Q: The target is a kinase-like domain-containing protein from Rhizophagus clarus.

Target sequence: MNSLAICYYWGKGTVKNLGKAFQWYQKAAENNYVDAMFILGVCYYLGNGTEKNLEKAVYWYQRAAEKNHINAMSILANCYENGEGIEKNLEKAFHWYQRAAEKDNKKAMNGLTKCYYNGEETEKDLEKAFYWHQKAAENGSVSSMQSLASLYHNGEGIEKDLEKAFNWYQKAAE

Starting binder: RRERIRALRERREELLLEFFRLFYAKLFDPDEIDPDDPDADPSAFGPNPNRDPDEKDEALDEIKDTITDLMIEEREAAQ

Here is the predicted structure of the unmutated complex.
Amino acid sequence: MNSLAICYYWGKGTVKNLGKAFQWYQKAAENNYVDAMFILGVCYYLGNGTEKNLEKAVYWYQRAAEKNHINAMSILANCYENGEGIEKNLEKAFHWYQRAAEKDNKKAMNGLTKCYYNGEETEKDLEKAFYWHQKAAENGSVSSMQSLASLYHNGEGIEKDLEKAFNWYQKAAE
Amino acid sequence: RRERIRALRERREELLLEFFRLFYAKLFDPDEIDPDDPDADPSAFGPNPNRDPDEKDEALDEIKDTITDLMIEEREAAQ
């Protein structure tokens, strides 16, 4: 089957094709294909090929996250943090951010940084906030590079260092 | 703000369709499955025998990461 035929059947911009894609994702997720669980959750979140349903989206994100799907962990943590499709729960948000961050997920690193900086569900710890900002910046997060520069500029959680602040601002601009 | 959210949603829909195209080829023998058959059941067929389903796929990984980033950014923009 060539890529044109696949695009025609599954994705070339028609509602029927979107509905067929959803049906296949649903069957694949029910058969424990983890990427399909994640994408099915996204389909429910967006209303793509199905009626939008945030609770079902979170259900499938959770199924995928429990099977170590890194993207699902990050989105699930975000859902708990904001109470989207599930009751807000900062303790569970922290748990899933931590697991995803340990697998080098940049968005989860930013989530952990907020938790340590604000003292949400853990003691406020500016040194740990700095650590996770640094890890995210090292993984290419421009927003974390800017935040690191600000921390060095103001001496928050680390000794003030205007040369390092300037260097990180410069790198964020590249 | 409203135009930015609409653009993000349109981009994510395009990524979901591209993901499906690549995902389908990874899961099924294309000669054995008719994707338009309403009775077709993925569990009736094994992974594509010419493909390793556990093999890293950089295109699929990039699409998943981009979808994740855009969904989180849309939430932040809507606040």

A: Every structure and outcome here is a computational prediction, not an assay result.

Q: Is the binder edit T68I an upgrade?

A: No, more of a predicted sidegrade, so it is dropped. In the binder's second helix, threonine hydrogen-bonds to target N71 and touches I75. Isoleucine instead packs against target F38, N71 and K107, apparently an even trade.

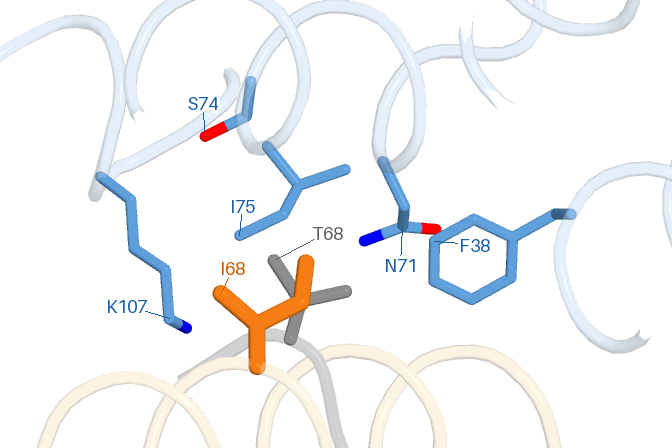
T68I near target F38, N71 and K107, with the old side chain gray, the new orange and the target blue. Throughout, dashed lines are the polar contacts of just the one model drawn; the text goes by what most predictions agree on, which may be fewer bonds.

Q: Up, down or flat: binding after L27A and A40L?

A: Up, as modelled, making this the running best. Shortening first-helix residue 27 removes its contact with target Y33. Loop residue 40 stays against target W24, which leucine may cover better, but loses a backbone hydrogen bond to K27. The pose shifts, and neither edit can be credited alone.

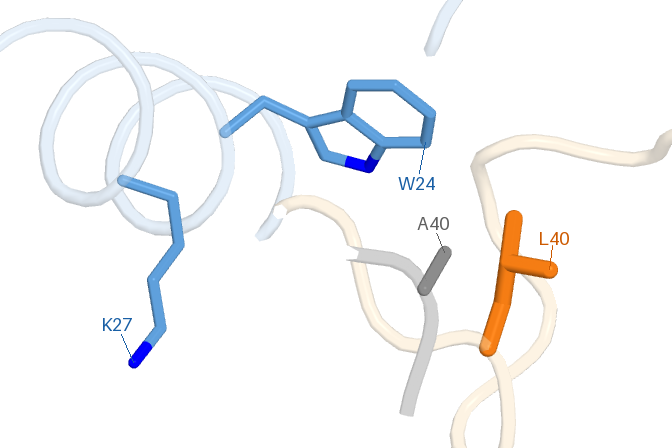
A40L beside target W24 and K27.

Q: What would you expect F28Y, P35I and P42Q to do to binding?

A: Probably weaken it, so they are discarded. In the binder's loop, residue 28 loses target G13 and W24, and residue 35 gives up a backbone hydrogen bond to W24. Residue 42 leaves target W24 and K27 for N31. The pose moves, and a poorer grip on the tryptophan may be the cost.

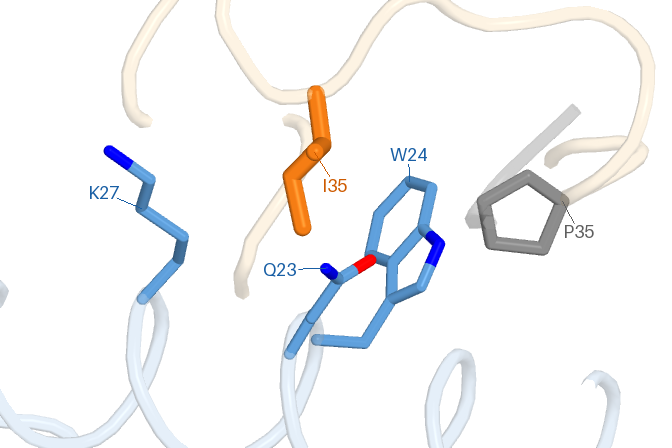
P35I near target Q23, W24 and K27, with the old binder overlaid on the new pose.

Q: Where does the variant with L16I and E73D land relative to the running best?

A: On par in the predictions, and it is not kept. First-helix residue 16 trades target L18 and I39 for V42, while the shorter acid at 73 retains the salt bridge to target K107. Both preserve their chemistry.

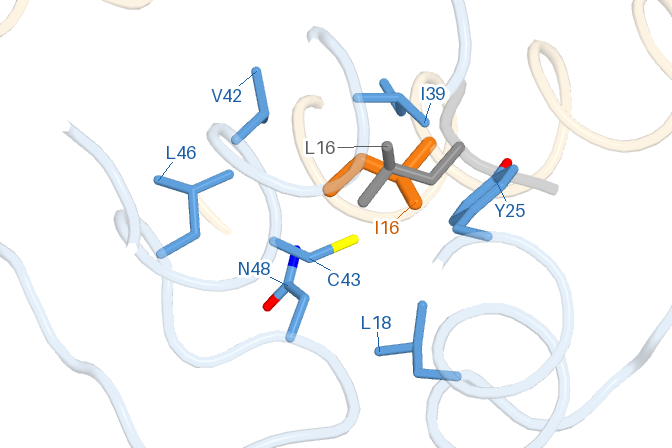
L16I among target L18, I39, V42 and C43.

Q: If the binder carried Y24M, K64A and T68I, would binding get stronger?

A: Yes, it is predicted to, and all three carry forward. First-helix methionine stays on target W24 without tyrosine's hydrogen bond. A64 gives up a salt bridge to target D35 and sits against F38 and N71, while I68 packs on both, plus I75 and K107. Since T68I alone was neutral earlier, its partners or the shifted pose presumably matter.

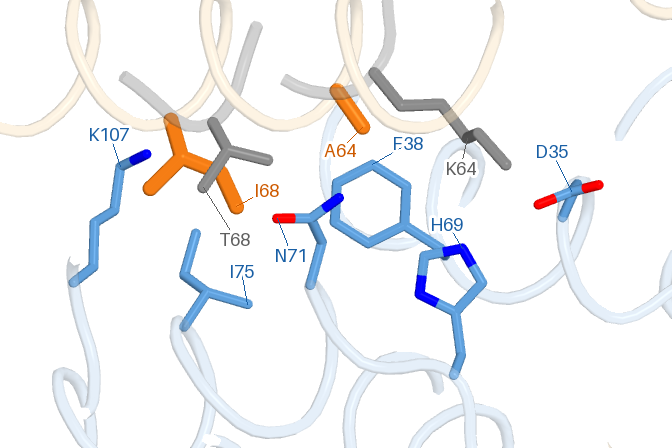
T68I and K64A near target D35, F38, N71 and I75.

Q: Your verdict on D41P: help, hindrance or neither?

A: Neither, by prediction, so aspartate stays. This loop residue only grazes target W24, and proline makes no lasting contact, so little seems at stake.

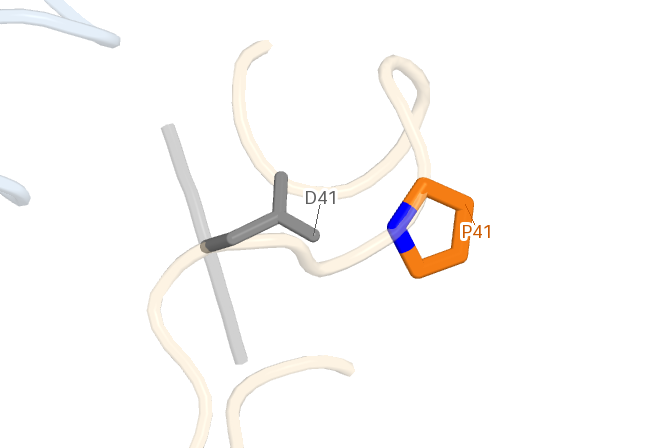
D41P, with the old binder overlaid on the new pose and no target residue close enough to draw.

Q: Is R21N with I68N an upgrade?

A: No, a predicted downgrade, and it is dropped. First-helix residue 21 gains a contact with target C7, but N68 keeps only target I75, losing F38, N71 and K107. That lost packing is the likelier cause.

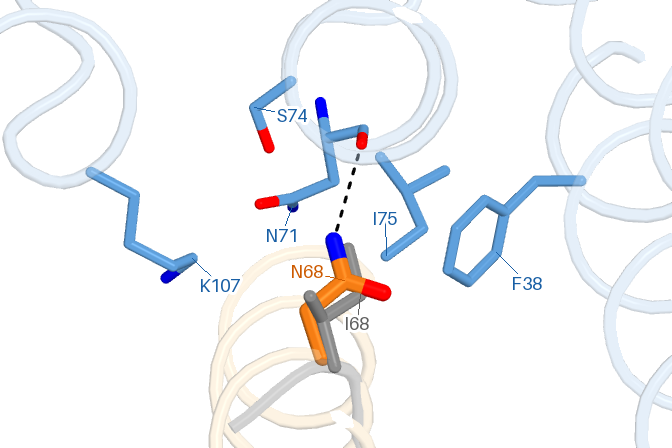
I68N near target F38, N71, I75 and K107.

Q: Up, down or flat after F20L, R21L and P35L?

A: Down in the model, so none is kept. L21 reaches target I6, and L35 reaches target M1. First-helix L20 retains phenylalanine's neighbors, target W10, A21, W24 and Y25. The contacts don't explain the decline, though leucine may fill this aromatic site less well.

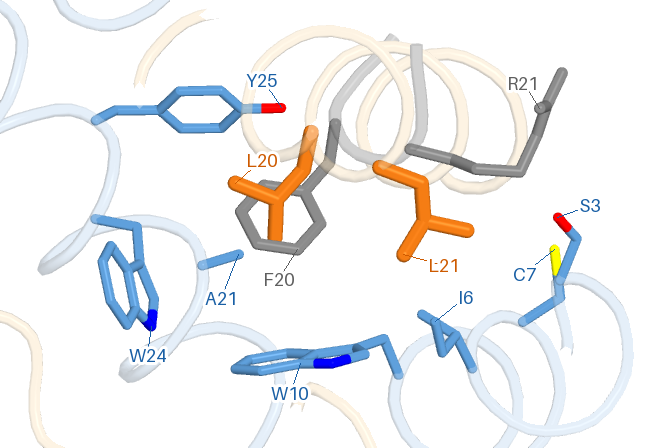
F20L and R21L near target I6, W10, W24 and Y25.

Q: What should D65Q and D69P do to binding?

A: Probably weaken it, so both aspartates stay. Each forms a salt bridge from the second helix to target K107, and the neutral replacements lose both bridges. Proline may also strain the helix.

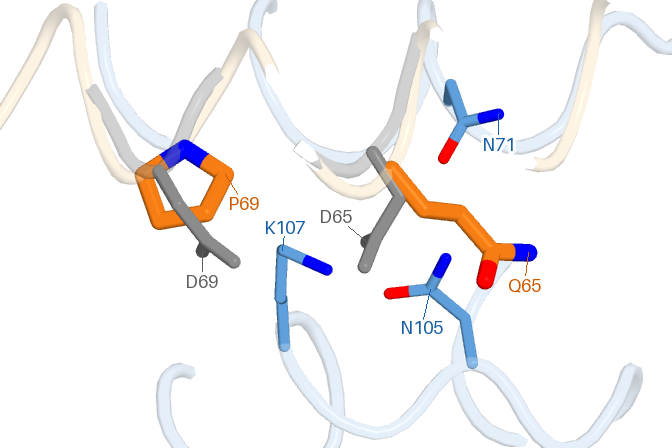
D65Q and D69P near target N71, N105 and K107.

Q: Where does the D41E variant land?

A: Level with the running best in the predictions, so it is set aside. The longer acid forms a salt bridge to target K20, but binder F20 loses its backbone hydrogen bond to target Y25, perhaps cancelling the gain.

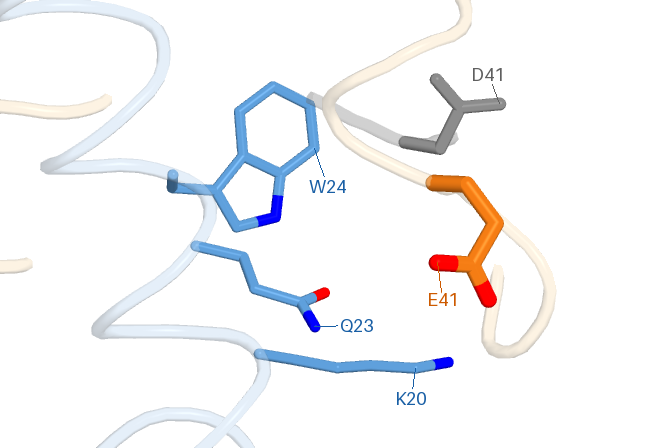
D41E near target K20, Q23 and W24.

Q: Would L16T, F20M and P42A strengthen binding?

A: No, it is expected to weaken, and they are discarded. T16 keeps target I39 and adds a backbone hydrogen bond to Y25. However, M20 loses target W24 and A42 loses Q23. Thinner packing around the tryptophan may be responsible.

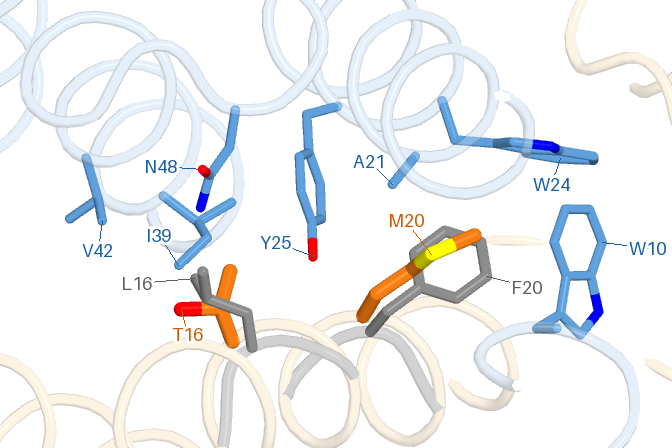
F20M and L16T near target W10, W24, Y25 and I39.

Q: Is A64V a help, a hindrance or neither?

A: A predicted hindrance, so alanine stays. Valine still touches target F38 and N71, but binder I68 loses target I75, and hydrogen bonds to target N71 and Y25 disappear. The branched side chain may nudge the helix out of place.

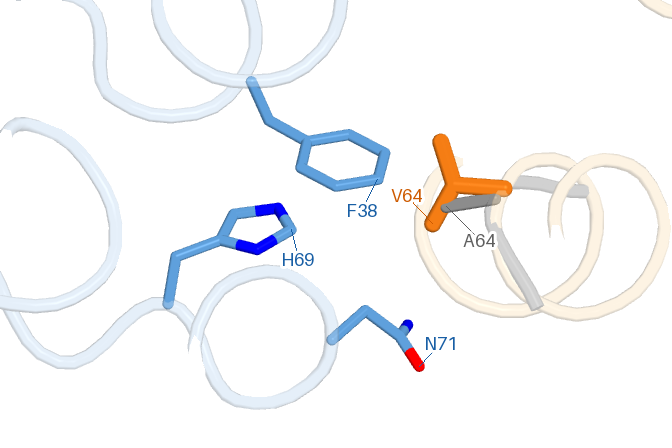
A64V against target F38, H69 and N71.

Q: Is L60R with I68F an upgrade?

A: No, a large predicted downgrade, and it is dropped. Second-helix R60 turns packing on target D35 into a salt bridge, while binder F23 loses that aspartate. F68 leaves target F38 and N71 for S74 and N78. The ring may be too bulky, though the edits aren't separated.

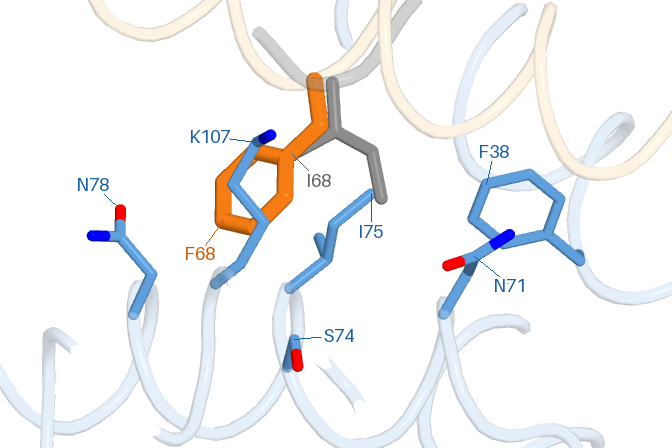
I68F among target F38, N71, S74 and N78.

Q: Up, down or flat after P47S?

A: Flat, as computed, so proline remains. It brushes target N31 and Y33 from the loop, while serine rests on Y33, apparently too small a difference to matter.

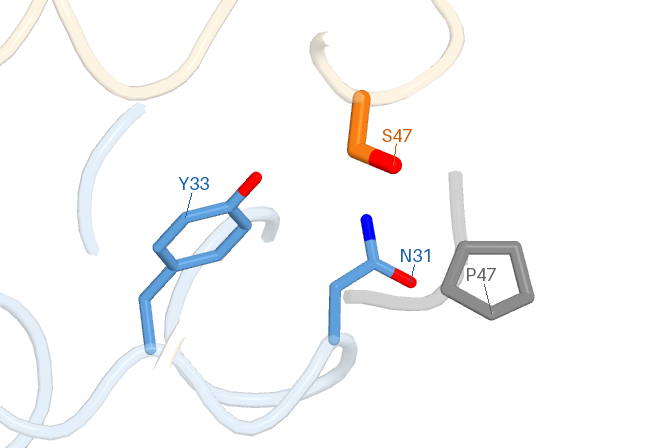
P47S near target N31 and Y33, with the old binder overlaid on the new pose.

Q: What would you expect from F23P?

A: Much weaker predicted binding, so F23 stays. Its ring nestles among target Y25, A28, Y33, D35 and A36. Proline keeps only Y25, and the binder adopts a different pose. The edit likely both removes an anchor and disrupts the first helix.

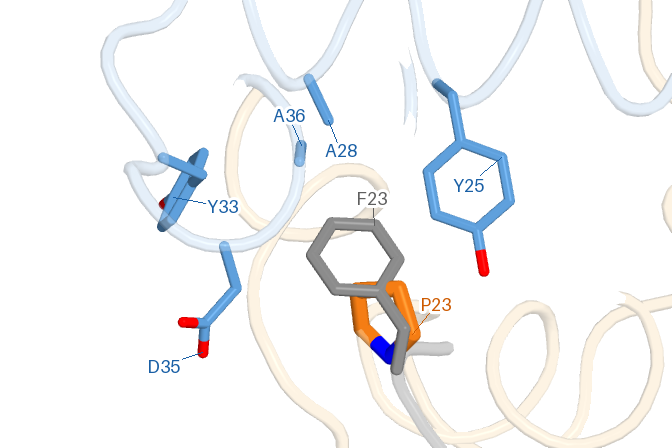
F23P among target Y25, A28, Y33, D35 and A36.

Q: Where does the variant with N48M and R75Q land?

A: Below the running best, by prediction, and it is not kept. Loop residue 48 trades hydrogen bonds with the target backbone at N31 and N32 for contacts with A28 and Y33. Second-helix residue 75 loses its hydrogen bond to target N78, and its salt bridge to E84 becomes a hydrogen bond. Either change could be responsible.

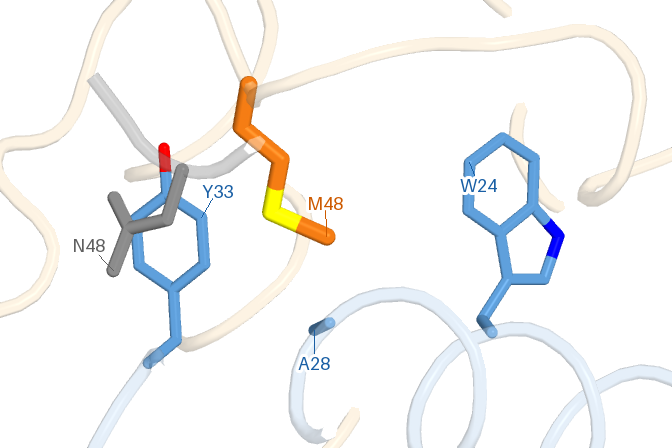
N48M near target W24, A28 and Y33, with the old binder overlaid on the new pose.

Q: If the binder carried P35I alone, would binding get stronger?

A: Yes, the model says so, and it becomes the running best. Proline hardly reaches target Y9, whereas isoleucine packs on target I6, and binder I33 gains target W24. Added hydrophobic contact plausibly helps. The earlier variant containing P35I had other edits and another pose, and the one containing P35L also changed F20 and R21.

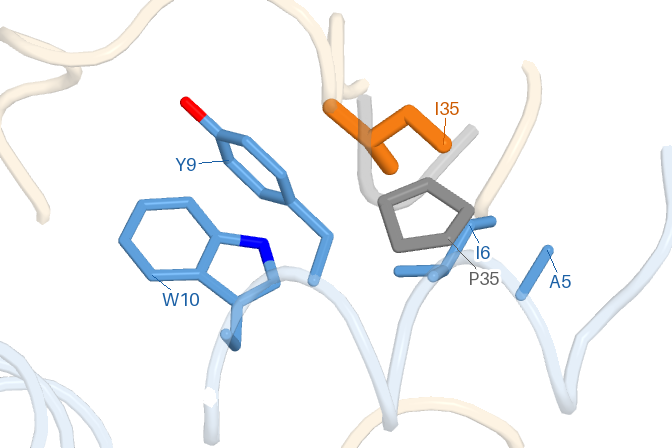
P35I near target A5, I6, Y9 and W10.

Q: Which design is best overall?

A: The one carrying Y24M, L27A, P35I, A40L, K64A and T68I. It is predicted to bind far better than the start, with a confidently modelled interface.

Final binder: RRERIRALRERREELLLEFFRLFMAKAFDPDEIDIDDPDLDPSAFGPNPNRDPDEKDEALDEIADTIIDLMIEEREAAQ

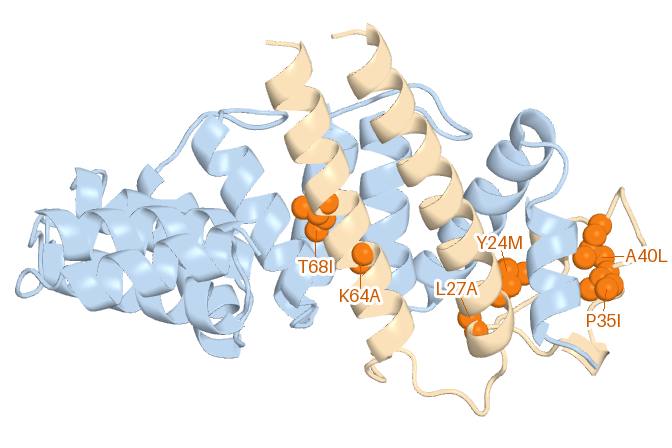
The final complex, with the target pale blue, the binder pale orange and the changed side chains as orange spheres.

Q: What does this target want from a binder?

A: The predictions favor phenylalanines at binder positions 20 and 23, against the target surface around W24, Y25 and Y33, with the clearest evidence for F23. Binder M24, F28, L40 and P42 add nonpolar cover for target W24, and I35 reaches target I6.

On the second helix, they favor small alanine at 64 and medium-sized isoleucine at 68 against target F38 and N71. Binder D65 and D69 pair with target K107, and binder R75 with target E84. Loop positions 41 and 47 tolerate the changes tried.

They disfavor proline at 23 and valine at 64. On less certain evidence from combined edits, they also argue against replacing F20, putting phenylalanine or asparagine at 68, and neutralizing those charged residues.